# Fitting a helical minibinder to a cupin's histidine loop

A histidine, followed by a pair of glycines, sits in a loop on our target, a cupin from unclassified Chloroflexota. Its ring can both make hydrogen bonds and lie against other side chains. Beside it runs a stretch of strand rich in glutamine.

Target sequence: MIVRNFLDAPGQVQSIHGGKGQGKNARVFDKPDFDTPLKFINYVELEPGASIGVHRHGDNEEVYVVLSGNGVMIVNDERQAVKTGDIILNKPGWEHGIENTSLEHLAIFVFEVDKRGDL

Starting binder, 94 residues: GIEFTPEEQELLRRFAADHPEYADAFRRLMELVIQNQRAERRHARGPSAELAAELRRLVEQITAVFAELEQRDYAAYESAQDLKFELLRLLQQQ

The two are predicted to dock like this:
């Protein structure tokens, strides 16, 4: 059985994709941990007013899972309020980011899956 | 600069093999991350305005390295992030 706690995962406080403010970005599982095209599982905790900057991925899907708090998700040119329990699927080539518009911390899981394996 | 352990040297060799033109930038990033981790531990044991200012400067410099990589070569940016997390995991074992 392989178990890791996101509270103990190695992480760093940083600006994420040129976003506002700072957030803790911790890596729970690394690419070598997977036998499939999963790339990573990260835990992100954004301070009030902080954001993951709007950015674009290549040939992969990225999933955000809102663990606690609320904010605004940006996908392409659309903005939508998101809250605890929401899961956001970002298709290949889509621009996306998330803002913590609340007075509490916004906690999310982030993971990416490559569209296909190399070779 | 900082003297790397054999495990840390291996991270640099792996990065440089795939992204030789950014090898110096990644070496600097590793040094900054190690300094930041040490400063965080000191601050946790005894918070001070001086340590808080040092942490802000280190985070700004680390952010600048990643921002430049992200702009110039996204594959190098992703590799640097992955290896930074491997470095953080090594340091956590200390």
């Amino acid at each position: 059985m392989i178990v890791r706690n996101f509270l103990d995962a190695p992480g760093q406080v940083q600006s994420i994709h040129g976003g506002k403010g700072q957030g803790k970005n911790a890596r729970v599982f690394d690419k070598p941990d997977f036998d499939t095209p999963l790339k990573f599982i990260n835990y992100v905790e954004l301070e009030p007013g902080a954001s993951i900057g709007v950015h674009r991925h290549g040939d992969n899907e990225e999933v955000y899972v809102v663990l606690s708090g609320n904010g605004v998700m940006i996908v392409n040119d659309e903005r939508q309020a998101v809250k605890t329990g929401d899961i956001i699927l970002n298709k290949p080539g889509w621009e996306h980011g998330i803002e913590n518009t609340s007075l509490e911390h916004l906690a999310i899981f982030v993971f990416e899956v490559d569209k296909r394996g190399d070779l | 600069g900082i003297e790397f352990t054999p495990e840390e040297q291996e991270l640099l060799r792996r990065f440089a093999a795939d992204h030789p033109e950014y090898a110096d930038a990644f070496r600097r990033l590793m040094e900054l991350v190690i300094q930041n981790q040490r400063a965080e531990r000191r601050h946790a044991r005894g918070p001070s305005a001086e340590l808080a200012a040092e942490l802000r400067r280190l985070v700004e410099q680390i952010t600048a390295v990643f921002a430049e990589l992200e702009q110039r070569d996204y594959a190098a940016y992703e590799s640097a992030q992955d290896l930074k997390f491997e470095l953080l995991r090594l340091l956590q074992q200390q």

The structures and binding effects described here were all computed, not measured.

At the start, the binder's third helix reached that histidine, H17, through E70. Its fourth helix ran from H17 across the target's strands to P10. A script made each candidate by editing the best design so far.

## Along the glutamine strand

With Q35L/V59I/T63S, the binder was predicted to hold the target about as tightly as before. Position 35 made no steady contact either way. I59 settled against the target's V13, which valine had only grazed, and S63 hydrogen-bonded to the backbone of the target's S15. These contacts brought no net gain, and the starting design stayed.

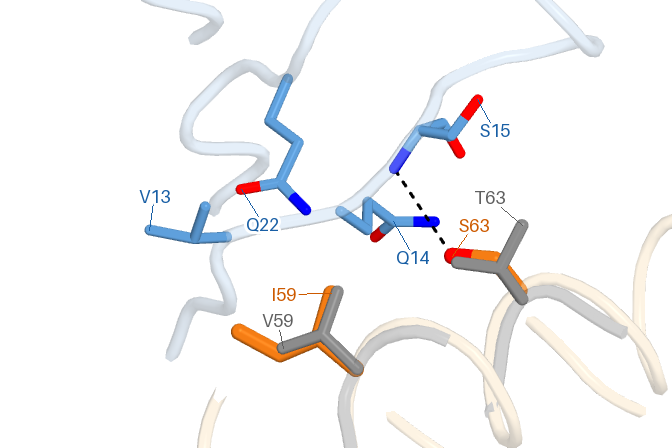
V59I/T63S beside the target's V13, Q14, S15 and Q22, with old side chains gray, new ones orange and target residues blue. Each close-up shows one of several predicted models, with close polar atoms joined by dashes; some don't hold up in repeat predictions, and the text doesn't count them.

The binder bearing I62V/Y74D/K84I outperformed the start in the predictions and became the best design so far. V62 rested on the target's Q12, while D74 lost tyrosine's faint contact with the histidine loop and I84 gave up lysine's hydrogen bond to Q14. Elsewhere, the binder's N36, V59 and T63 engaged the target's Q12, V13 and S15. The binder may have seated better, though no single edit can take the credit.

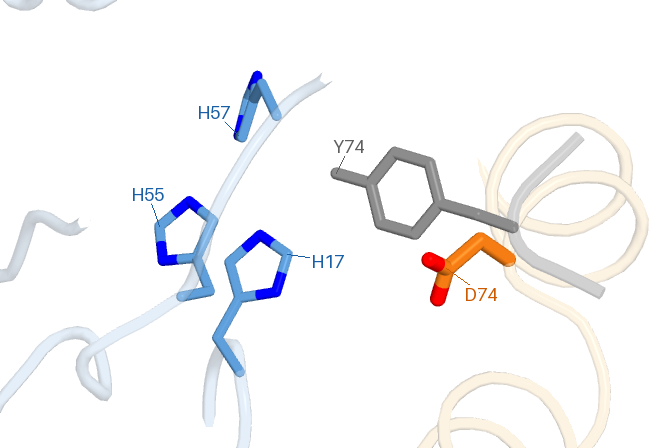
Y74D near the target's H17, H55 and H57.

V62N/T63D/Q81Y was likely a far poorer binder, with no reliable pose predicted. V62 and T63 had lain against the target's Q12 and S15, and Q81 had skimmed Q14 and N25. More polar groups in those close contacts, or a bulky ring at 81, could have spoiled the fit.

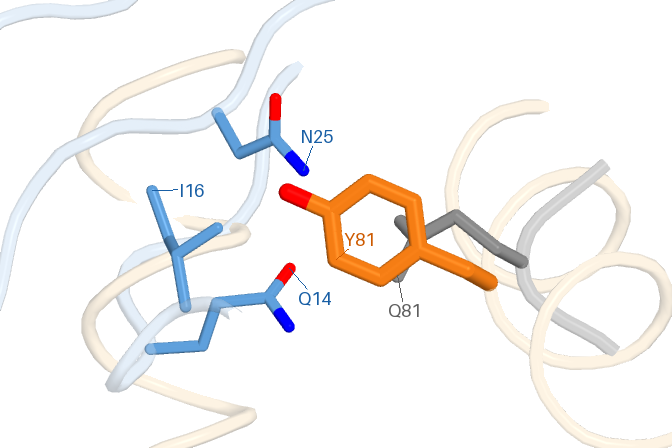
Q81Y overlaid on the earlier pose, with the target's Q14, I16 and N25.

## The strand face and its edges

The computed verdict on F85Y/L88S/R89V was sharply reduced binding, without a trustworthy pose. F85 had covered the target's N25, A26 and R27, L88 had covered P10 through Q12, and R89 had formed a salt bridge with D30. Shrinking the leucine and removing the charge plausibly cost a lot, but the tyrosine's part could not be separated.

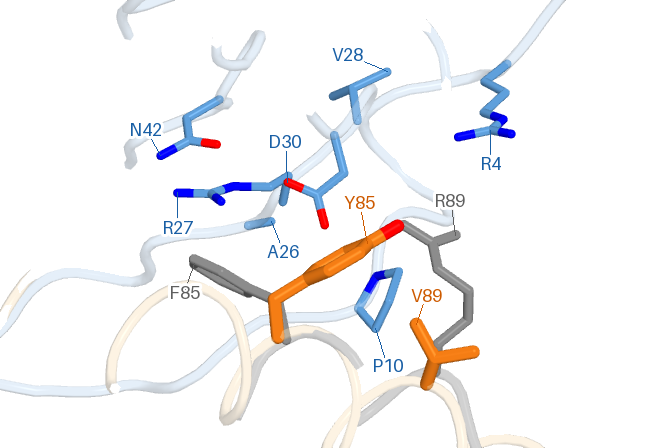
F85Y/R89V amid target residues including P10, A26, R27 and D30.

T63Y/D82R also came out far worse in the modelling, which found no convincing complex. Tyrosine may have been too large for threonine's place against the target's S15. Arginine at 82 put a positive charge where aspartate had paired with the target's positive R27.

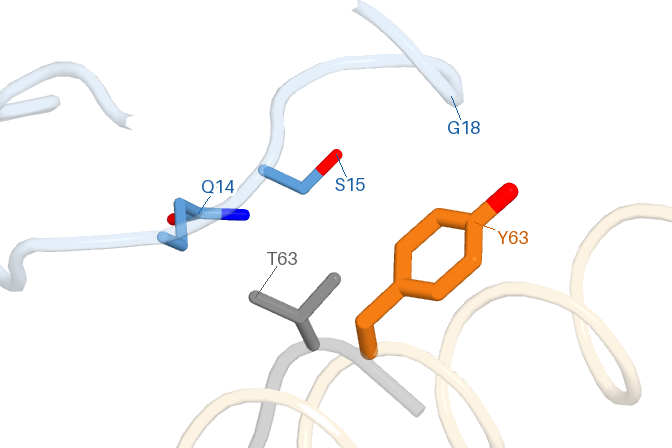
T63Y with the target's Q14, S15 and G18.

Once T63S alone was in the sequence, predicted affinity rose, and the edit was kept. Serine retained threonine's contact with the target's S15, including the backbone hydrogen bond, so local contacts don't explain the gain. Dropping a methyl group may have let the helices settle, as the binder's Q81 now hydrogen-bonded to the target's Q14. The same edit had shown no net benefit in the first candidate, among different neighbours.

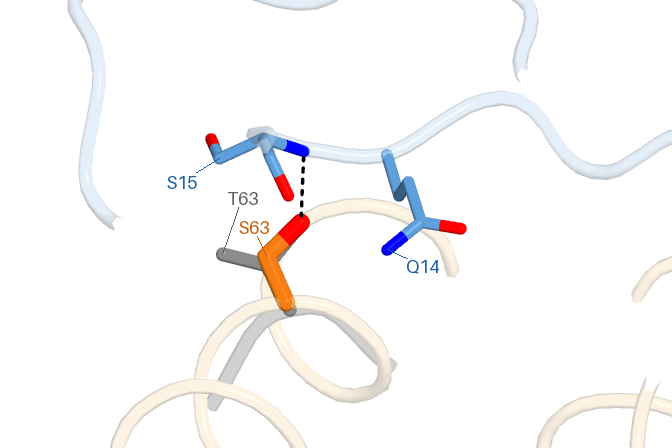
T63S next to the target's Q14 and S15.

With F66L, modelled binding was about the same, and the edit was not carried forward. Phenylalanine had lain on the target's Q14, whereas leucine only brushed Q12 and Q14. The binder's V62 also slipped off Q12. This looser fit was apparently tolerable.

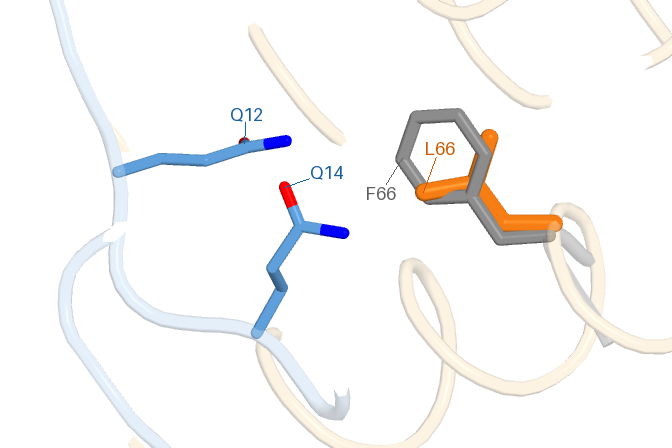
F66L facing the target's Q12 and Q14.

## Around the histidine loop

The candidate carrying E70F/Q92H beat the best design so far in the predictions and took its place. Glutamate had hydrogen-bonded to the target's H17, while phenylalanine spread across H17, G18 and H55. The binder's Y77 and E78 picked up hydrogen bonds to H17, though E78 lost its salt bridge to the target's K39. At the other end, H92 stayed on the target's P10 but dropped glutamine's bond to the D8 backbone.

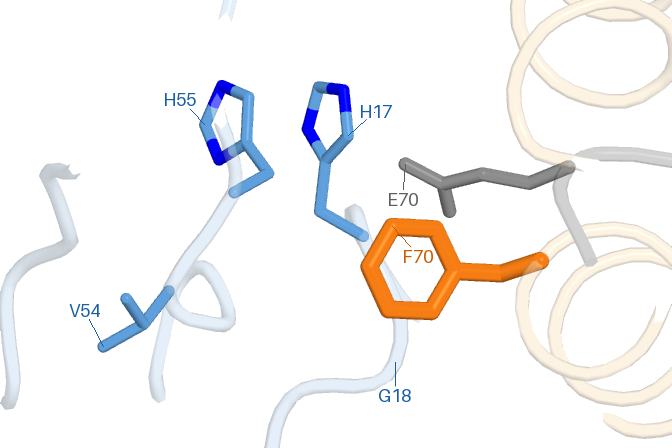
E70F among the target's H17, G18, V54 and H55.

N36D/V62M/F70H gave what was likely a much weaker binder. D36 lost asparagine's hydrogen bond to the target's Q12, and the longer M62 hardly reached the surface where valine had rested. H70 touched H17 and bonded to its backbone but no longer covered G18 or H55. Loosening at both patches probably contributed.

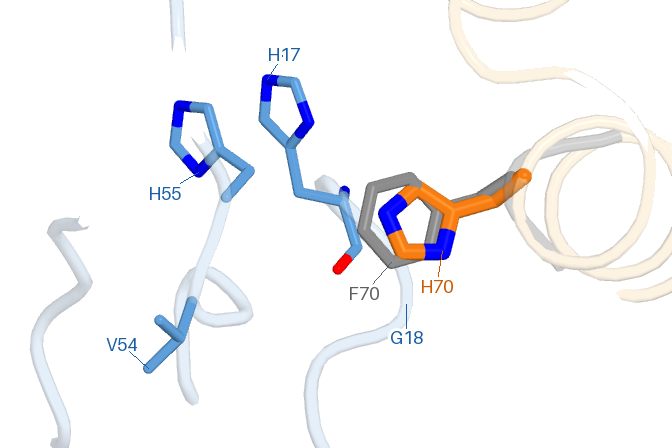
F70H with the target's H17, G18, V54 and H55.

For V62L/F66L/D82H, the predicted verdict was greatly reduced binding, in a different pose. The leucines left the target's Q12 and Q14 for glancing contacts around L103, and H82 lost aspartate's salt bridge to R27. F66L had been tolerated earlier, which casts suspicion on the other edits or on the combination.

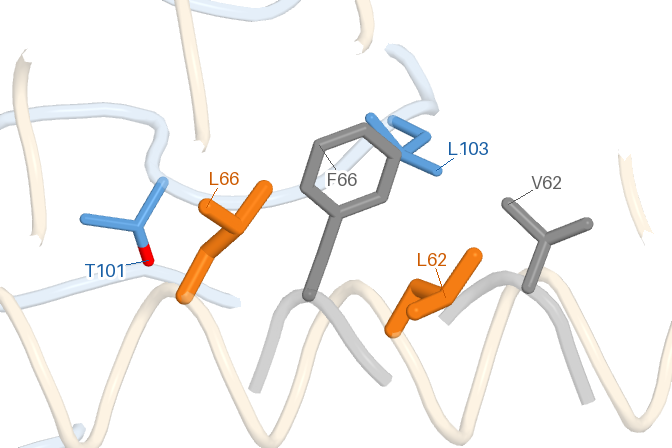
V62L/F66L near the target's T101 and L103, with the two binders superimposed.

F70D/Y77Q/H92Q ranked far below the best design so far, and no dependable pose was computed. It removed the binder's aromatic rings from around the target's H17. Glutamine at 92 had served in earlier designs, making it the least likely cause.

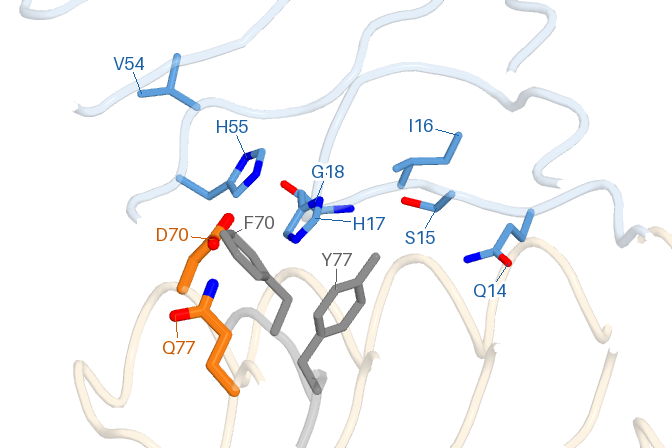
F70D/Y77Q overlaid on the earlier pose, with the target's Q14 through G18, V54 and H55.

With only Y77Q in place, expected affinity fell steeply, and again no pose was convincing. Tyrosine had both leaned on the target's H17 and hydrogen-bonded to its backbone. Glutamine can make hydrogen bonds too, but probably lacked the ring's reach and broad surface.

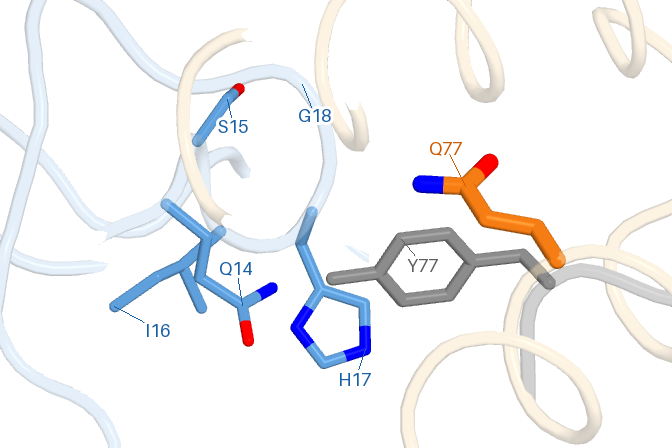
Y77Q overlaid on the earlier pose, with the target's Q14 through G18.

## Across the strands and back to the loop

With V62H/F85V, the binder was predicted to bind far less tightly and had no well-defined placement. Histidine brought a polar ring to valine's spot on the target's Q12. Valine at 85 was hydrophobic, but probably too short to span the target's N25 through R27.

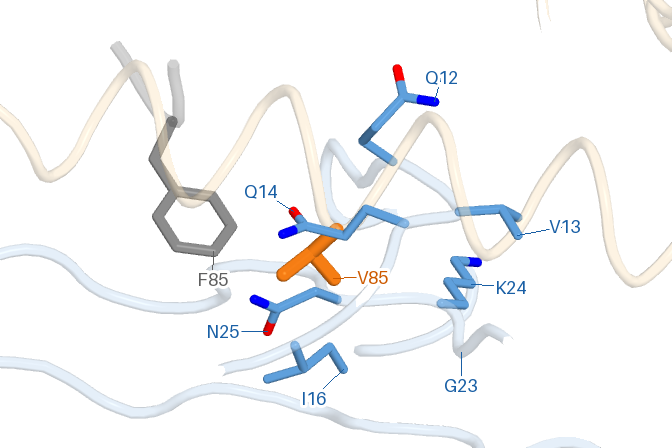
F85V overlaid on the earlier pose, with target residues including Q14, I16 and N25.

The binder bearing F85S/L88H badly underperformed in the modelling, yielding no credible complex. Polar side chains replaced the hydrophobic pair covering the target's N25 through R27 and P10 through Q12. Even polar residues offer carbon surfaces and backbone to lie against, and the replacements may have covered these poorly.

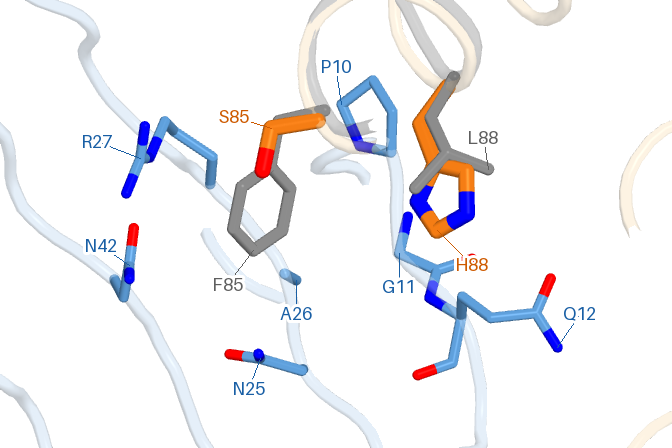
F85S/L88H overlaid on the earlier pose, with the target's P10 through Q12 and N25 through R27.

F70E was likely a poorer binder, though the drop was less severe. The restored glutamate hydrogen-bonded to the target's H17 but left G18 and H55, and the binder's Y77 and E78 lost their hydrogen bonds to H17. This reversal isolated the benefit of phenylalanine, which seemed both to cover more surface and to help its neighbours engage.

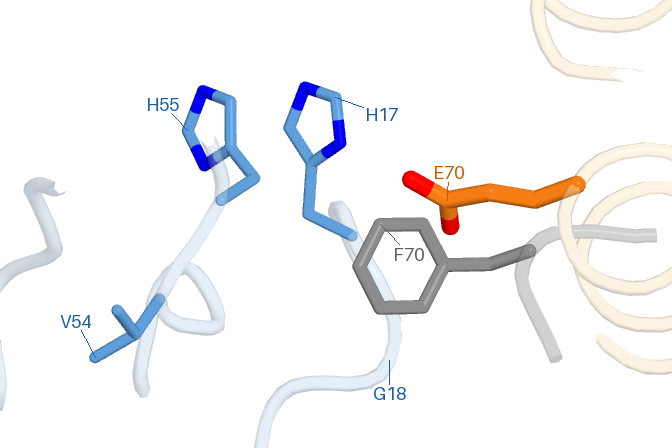
F70E beside the target's H17, G18, V54 and H55.

The prediction for Y77S/L88N/R89S was much weaker binding, with no reliable pose. R89 by then made only slight contact with the target's P10. Losing Y77 from H17 and L88 from P10 through Q12 was the likelier problem, especially as replacing Y77 alone had been so costly.

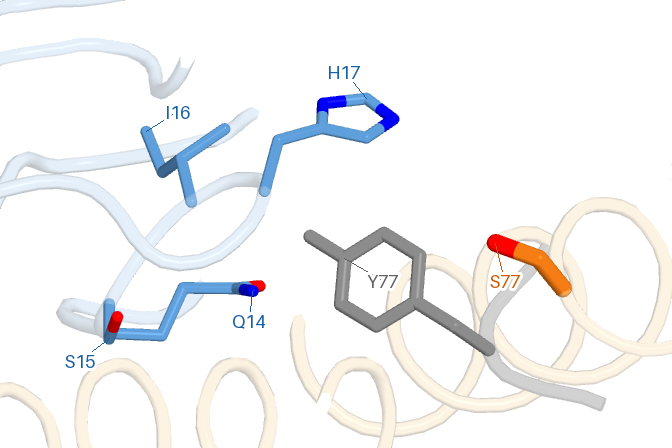
Y77S overlaid on the earlier pose, with the target's Q14 through H17.

D82Q/F85S/R89F likewise scored far worse in the predictions and could not be placed with confidence. It removed the charge paired with the target's R27 and the ring lying beside it. A new phenylalanine at the marginal position 89 did not make up for the changes.

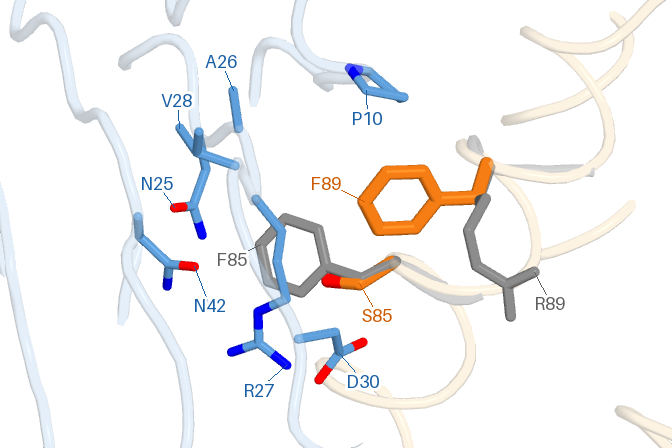
F85S/R89F overlaid on the earlier pose, with target residues including P10, N25, R27 and D30.

Once E78P was introduced, computed affinity was far lower, and no firm pose emerged. Proline could not supply glutamate's hydrogen bond to the target's H17. It also tends to disrupt helices and sat right beside the binder's Y77, so the damage may have been structural.

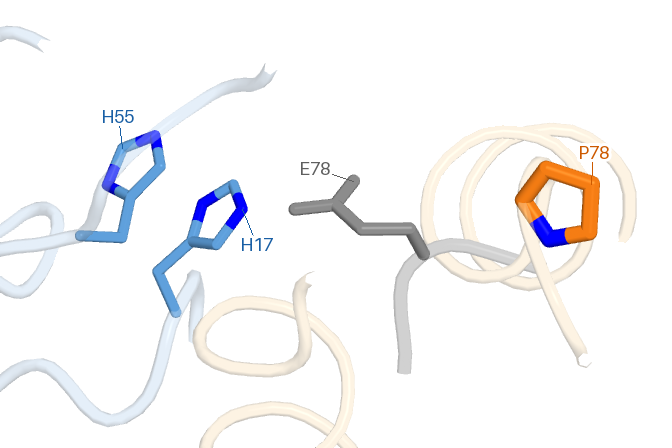
E78P overlaid on the earlier pose, with the target's H17 and H55.

## The whole interface

The best design overall was the E70F/Q92H candidate, which also carried I62V, T63S, Y74D and K84I. It was predicted to bind far better than the start, with a confidently modelled interface.

Final binder: GIEFTPEEQELLRRFAADHPEYADAFRRLMELVIQNQRAERRHARGPSAELAAELRRLVEQVSAVFAELFQRDDAAYESAQDLIFELLRLLHQQ

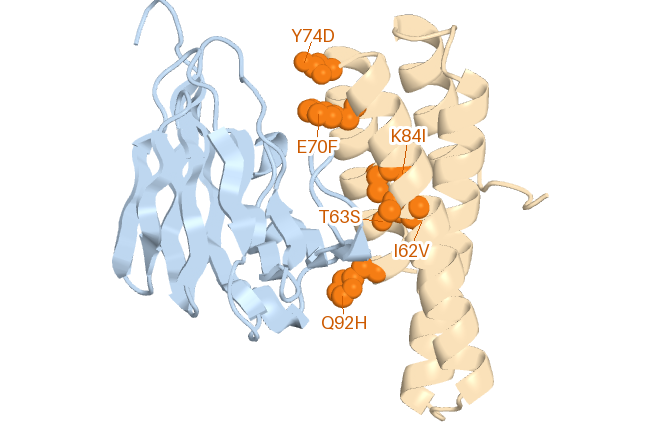
The final complex, with the target pale blue, the binder pale orange and side chains that differ from the start as orange spheres.

The predictions favored aromatic rings around the target's H17: phenylalanine at binder position 70 and tyrosine at 77, with E78 adding a hydrogen bond. Each ring was supported by a single-edit comparison. Along the glutamine strand, they favored a small serine at 63 against the target's S15. Compact V62 and hydrogen-bonding N36 and Q37 met the target's Q12, while Q81 bonded to Q14 and N25. Position 66 tolerated either phenylalanine or leucine.

On the strand face, the favored designs kept hydrophobic F85 and L88, with acidic D82 opposite the target's R27. These, like V62, were only changed alongside other positions, so their individual importance is less certain. The predictions argued against swapping the contacting rings or leucine for small or polar side chains, crowding positions 62 and 63, removing the acid facing R27, or putting proline into the fourth helix.